Target, a DUF1878 family protein from Spirochaetaceae: MTDKKRLFIKILKVELEETREDTLLLIEIYKSRYTNREIRQYVQLENEALLEREMHCLDKMVPELEKFPIDEYEDKDSFIQGLSVFLKSFVEENQFPKAVFLLAERKIQKVVKYIY

Starting minibinder: SDEEAAEEFIDKVLKALDNGEPLSNIYKMIEDFADETEDREGDEKDFAYNMALKLYETIIIEYEKRELERRQQQ

Computed backbone of the complex, before any changes:
Amino acid sequence: MTDKKRLFIKILKVELEETREDTLLLIEIYKSRYTNREIRQYVQLENEALLEREMHCLDKMVPELEKFPIDEYEDKDSFIQGLSVFLKSFVEENQFPKAVFLLAERKIQKVVKYIY
Amino acid sequence: SDEEAAEEFIDKVLKALDNGEPLSNIYKMIEDFADETEDREGDEKDFAYNMALKLYETIIIEYEKRELERRQQQ
Repeated sequence: MTDKKRLFIKILKVELEETREDTLLLIEIYKSRYTNREIRQYVQLENEALLEREMHCLDKMVPELEKFPIDEYEDKDSFIQGLSVFLKSFVEENQFPKAVFLLAERKIQKVVKYIY
Repeated sequence: SDEEAAEEFIDKVLKALDNGEPLSNIYKMIEDFADETEDREGDEKDFAYNMALKLYETIIIEYEKRELERRQQQ
């Protein structure tokens, strides 16, 4: 039971780190689209700023998972719900973009299917 | 139908990405779509919410990756 919860957190951290790397790729893609005259400079710069804020949130979210009290949850459903609420609170309290919570929630759902 | 509404919304998002709209506009479209479904019941709410999650990560990232590959092959 607790071993699966620890594995869950490990895999979730990996998924969030991969999401961070995808966000870096998107920044480079939008720079390329500006260079190719597919988007205006203000769009490229605005997208970069938004994506950098998302990466900043992901960078803080991964170590924040160390604070999640996995031992306080006895069953799978309460563990998953508690984790979702924990990350939602983290995003809201720090005024990070709502999109980052939606990304994290999707990763939680992906890991649920992988482990359970 | 929920499937027709979702397909129409995806096409709208993809068109906005093609037109070079900033991501802040795209995120607003997704948030509005999710908010409209928040008042719905049961399976409709779950479907629209999951579609919004899918758009934030999978469709935007995968769409832009495919467009980059297409341009590099030209």

All structures and binding outcomes here come from computational prediction, not measurement.

## Variant 1

Together, L23->Y, L53->H, E57->D and E64->L were predicted to destabilize the complex severely. No reliable pose emerged, leaving only the old contacts as clues. Binder L23 had rested against target Y30, N47 and L51, and L53 against target L102 and R106. E57 had formed salt bridges with target R106 and K107, and E64 with target R33. Shortening one acid and removing the other may have disrupted these pairings.

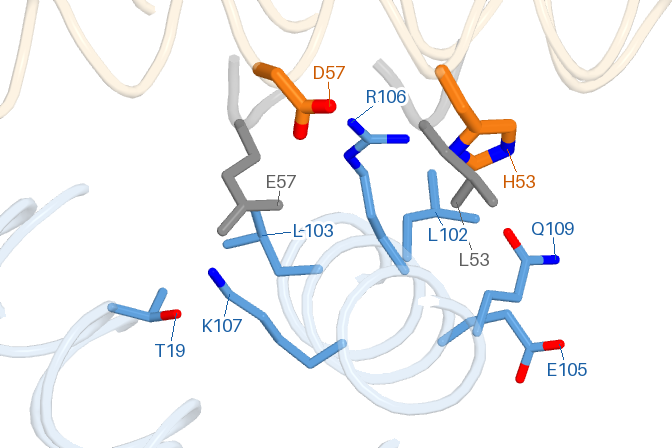
E57->D and L53->H on the parent's pose near target L102, R106 and K107, with old side chains gray, new ones orange and target residues blue. In every panel, a dashed line is a polar contact in that particular model; the text goes by what most predictions agree on, which may be fewer bonds.

## Variant 2

A large predicted destabilization followed Y27->E, I61->F and L68->F, and the binder could not be placed reliably. Y27 had lain against target L50 and A99 and hydrogen-bonded to target E54, which a glutamate would probably repel. The phenylalanines may also have crowded target L26 and I29.

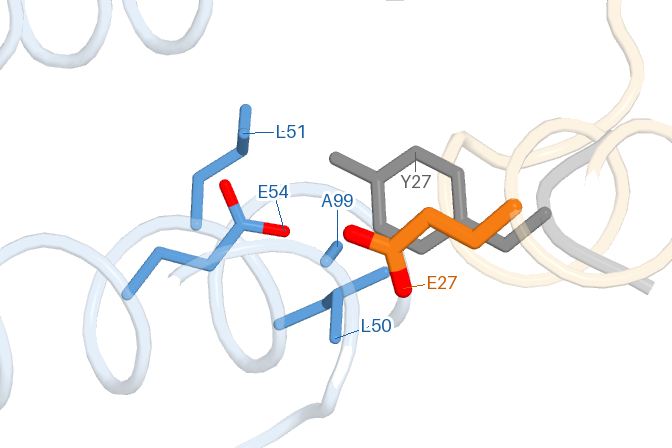
Y27->E on the parent's pose, with target L50, E54 and A99.

## Variant 3

G20->P with E64->D was predicted to destabilize the complex, leaving its pose uncertain. The shorter aspartate may have fallen short of E64's polar partners, target Y30 and R33. G20 only grazed the target, but proline could have strained its loop.

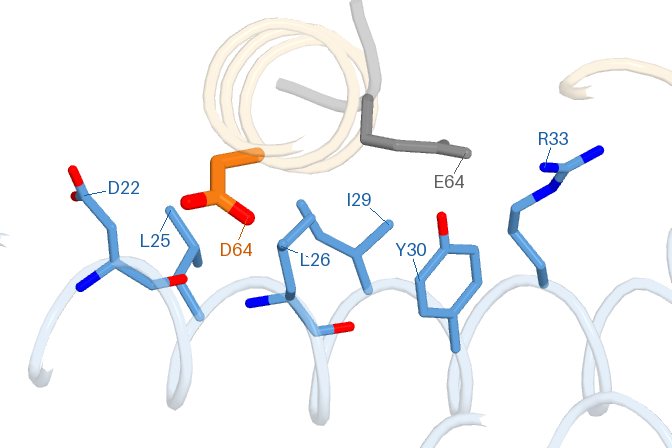
E64->D on the parent's pose, with target I29, Y30 and R33.

## Variant 4

L23->A, E31->R and L53->V were predicted to destabilize the complex greatly. No dependable pose was found. Alanine would fill little of L23's space beside target Y30 and L51, and arginine would bring a positive charge near target K98.

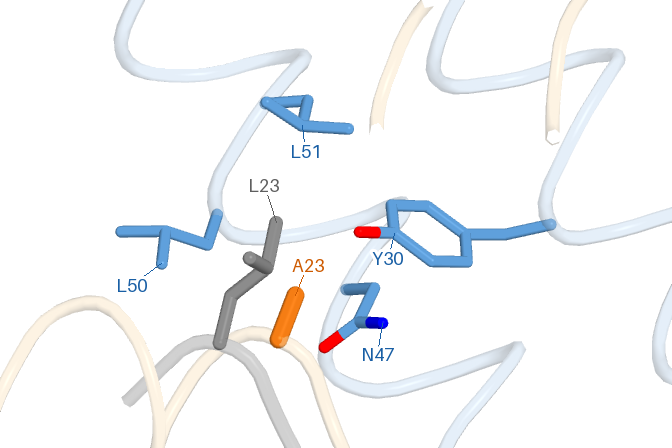
L23->A on the parent's pose, with target Y30, N47 and L51.

## Variant 5

The prediction for S24->W, E31->D and R71->Q was strong destabilization, with the binder's placement unresolved. Bulky tryptophan replaced a serine that had hydrogen-bonded to target E46, while neutral glutamine could not reproduce R71's salt bridge with target E38.

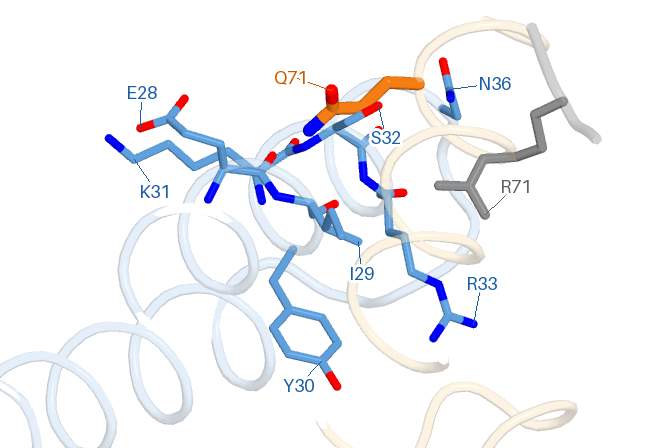
R71->Q on the parent's pose, with target S32, R33 and N36.

## Variant 6

P22->T, L53->G, K54->Y and L68->S were predicted to stabilize the complex, and this variant became the parent. Where P22 had touched target V43, T22 also reached Y42 and E46. Binder D18 gained a backbone hydrogen bond to target R33, although S24 lost its bond to target E46. Neither G53 nor Y54 made lasting contact, and S68 still touched target I29. The broader contact at position 22 may have helped, and L53's packing was evidently dispensable here.

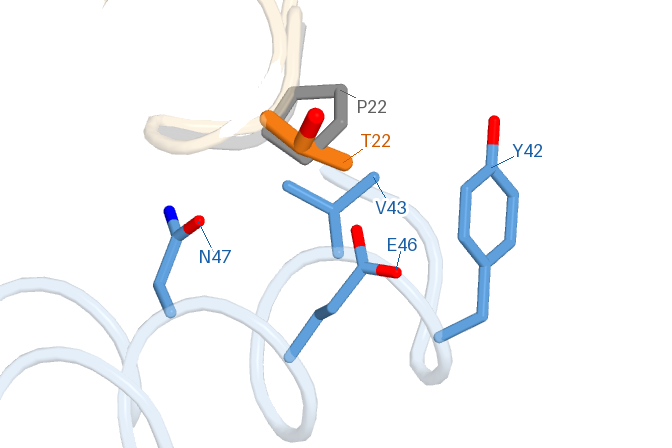
P22->T with target Y42, V43 and E46.

## Variant 7

Predicted stabilization also came from V13->G with Y56->I, and both were kept. Y56 had made no persistent contact in the parent, whereas I56 nestled against target A99, L102 and L103. A compact, branched side chain plausibly suited this hydrophobic patch. Position 13 stayed off the interface, while binder E31 gained a salt bridge with target K98.

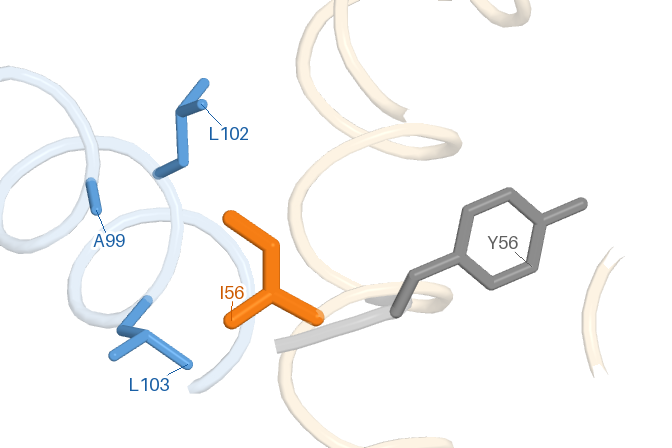
Y56->I with target A99, L102 and L103.

## Variant 8

T22->N, L23->Q and E57->Q were predicted to be highly destabilizing and yielded no trustworthy pose. Q23 put a polar amide into a largely hydrophobic site. Q57 gave up the charge that had paired with target R106, K107 and K110, though its share of the loss was unclear.

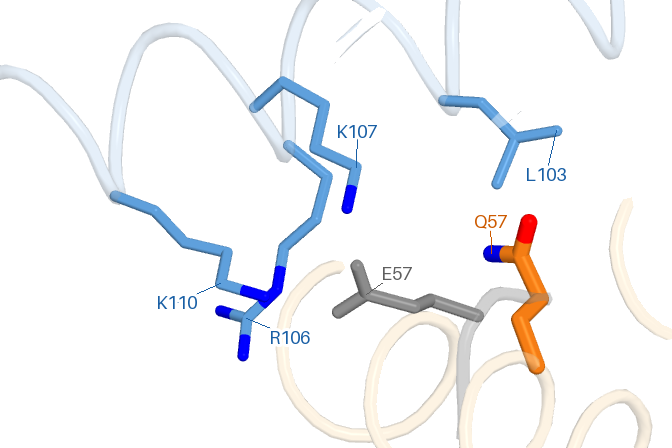
E57->Q on the parent's pose, with target R106, K107 and K110.

## Variant 9

Combining E21->M, E31->N, N50->D and R70->M was predicted to destabilize the complex sharply. The pose was unresolved, but the substitutions removed the charges pairing E31 with target K98 and R70 with target E38. D50 also introduced an acid near target E105, a possible source of repulsion.

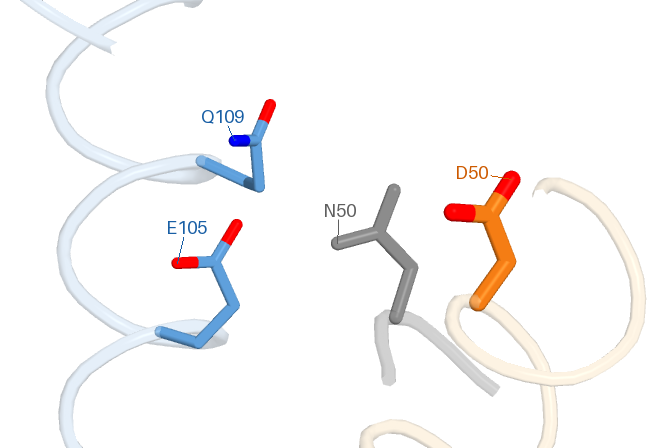
N50->D on the parent's pose, with target E105 and Q109.

## Variant 10

L17->Y, Y49->F, I60->W and E67->W were predicted to destabilize the complex. Yet W60 extended beyond target L26 to D22, T23 and L103, W67 added target L25, and Y17 leaned on target R33. F49 stayed on target L102. Binder D18 lost its bond to target R33, and D35 replaced E31 as the partner of target K98. These contacts did not clearly explain the result, but more aromatic packing was no guarantee of a better prediction.

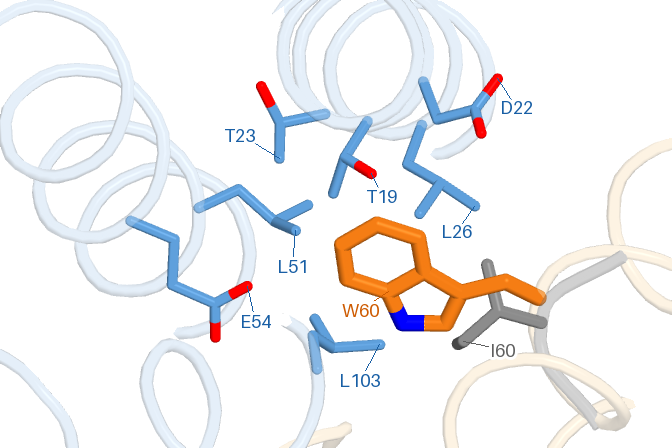
I60->W with target D22, T23, L26 and L103.

## Variant 11

With D43->I and E57->H, the complex was predicted to be greatly destabilized. Position 43 made no lasting contact before or after. H57 exchanged the glutamate's salt bridges for packing on target L103. The binder shifted, losing the backbone bonds from L17 and D18 to target R33 and the bridge from E31 to target K98, apparently with too little in return.

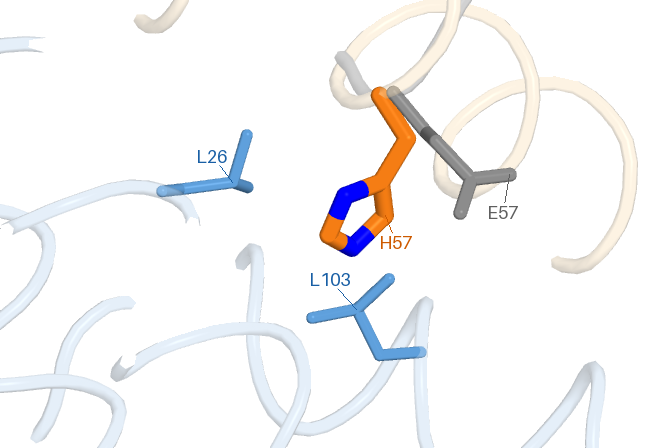
E57->H, with the parent laid onto the new pose, beside target L26 and L103.

## Variant 12

E67->A and R70->F produced a large predicted destabilization and no credible pose. E67 had touched target I29, while R70 had formed a salt bridge with target E38. Losing these contacts may have outweighed any relief from like charges, which had put E67 near target E38 and R70 near target R33.

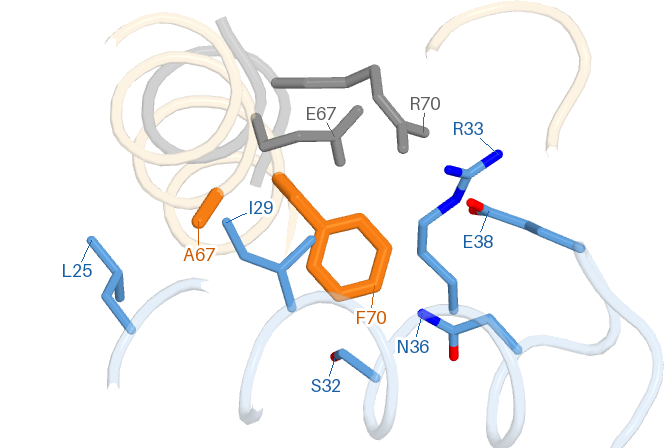
E67->A and R70->F with target I29, R33 and E38.

## Variant 13

Y27->K, Y54->F and E57->D were predicted to destabilize the complex heavily, leaving the pose in doubt. Lysine might have paired with target E54, but lacked the ring that had covered target L50 and A99. D57 shortened the reach toward the target's basic residues, and F54 dropped the hydroxyl from a ring now lying against target R106.

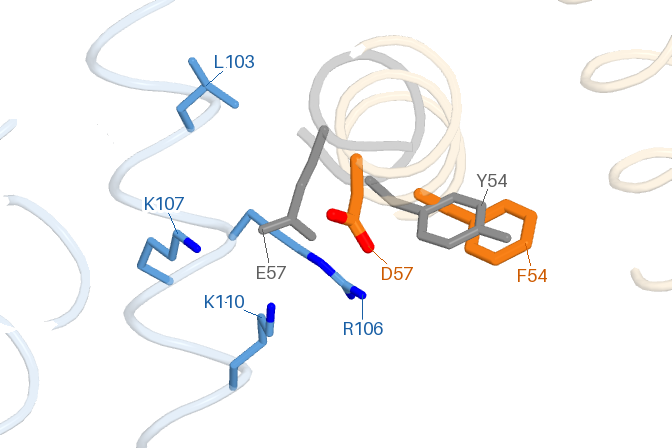
E57->D and Y54->F on the parent's pose, with target R106, K107 and K110.

## Variant 14

L23->I, Y49->I and E57->H were predicted to stabilize the complex and were carried forward. I23 retained the leucine's contacts and added target L50, while I49 touched target E105 as well as L102. The binder shifted and shed the same bonds to target R33 and K98 as in variant 11. This time, however, H57 packed on target L26 and L103 and hydrogen-bonded to target E54, and binder E31 bonded to the backbone of target A99. The histidine's value thus seemed to depend on its companions, perhaps because the isoleucines seated the helices differently.

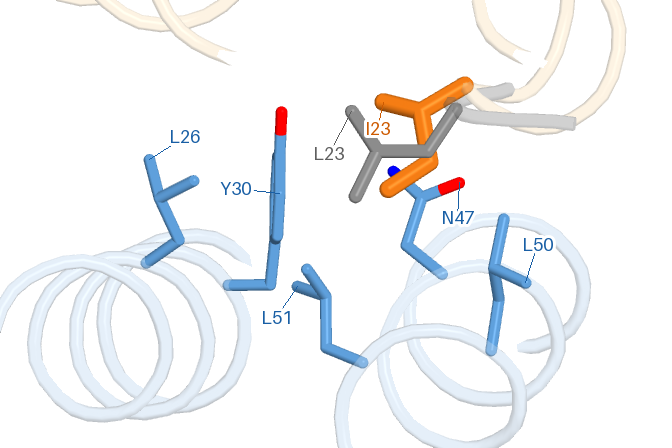
L23->I with target Y30, N47, L50 and L51.

## Variant 15

Severe destabilization was predicted for E31->Q, E38->R, E64->D and E67->D, with no dependable pose. Binder E38 had formed a salt bridge with target K88, which arginine would probably repel. Q31 removed a charge beside target K98, and D64 again shortened the side chain serving target Y30 and R33.

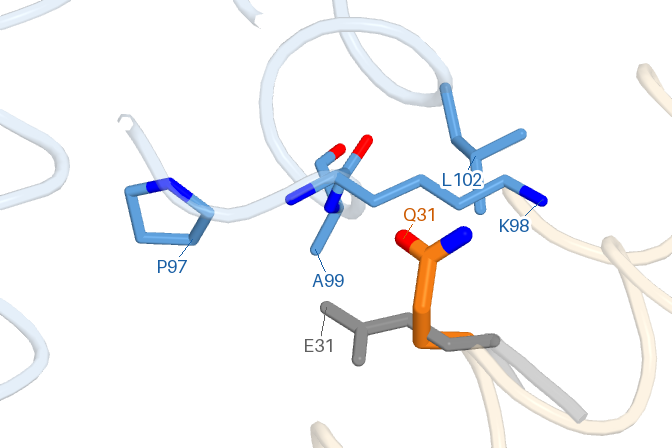
E31->Q on the parent's pose, with target K98 and A99.

## Variant 16

S68->H with R71->K was predicted to stabilize the complex, and both were retained. Position 68 made no lasting contact with either side chain. K71 preserved the salt bridge with target E38 without the arginine's closeness to target R33, plausibly easing repulsion. Elsewhere, binder D46 and N50 gained backbone hydrogen bonds with target Q109 and R106, respectively, and I49 moved from target L102 to Q109.

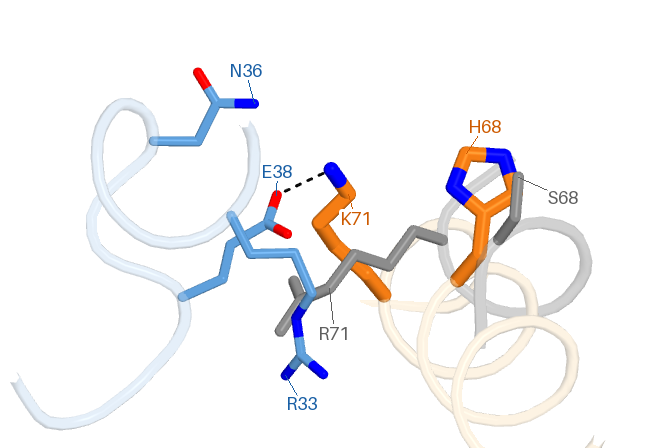
R71->K and S68->H with target R33, N36 and E38.

## What the predictions favor

Variant 16 was the best design, with a confidently modelled interface and far greater predicted stability than the starting complex.

Final sequence: SDEEAAEEFIDKGLKALDNGETISNIYKMIEDFADETEDREGDEKDFAINMAGYLIHTIIIEYEKREHERKQQQ

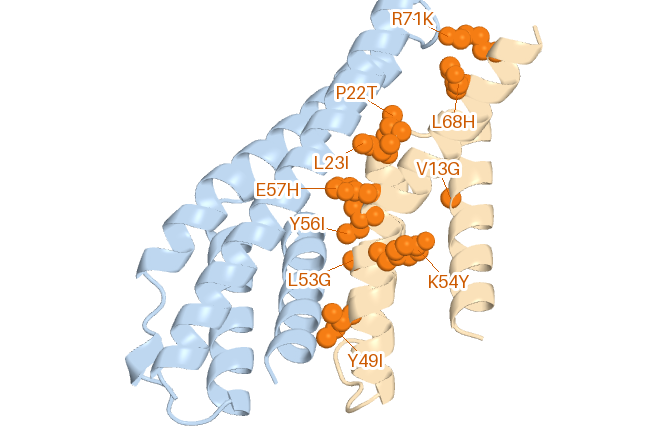
The final complex, with the target pale blue, the binder pale orange and side chains differing from the start as orange spheres.

Because substitutions always came in groups, preferences at single positions are inferences. The predictions favor branched hydrophobic side chains at binder position 23, against target L50 and L51, at 56, against target A99, L102 and L103, and at 60, against target L26 and Y30. Tyrosine at 27 combines packing on target L50 and A99 with a hydrogen bond to target E54. Histidine at 57 can share that partner, but was favored only alongside I23 and I49.

Around this core, the predictions favor glutamate at binder 64 for target Y30 and R33, acids at 31 and 35 near target K98, glutamate at 38 for target K88, and lysine at 71 for target E38. They argue against charged replacements for binder Y27, tiny, polar or aromatic residues at 23, shortening the acid at 57 or 64, placing like charges together, and adding several bulky aromatics at once.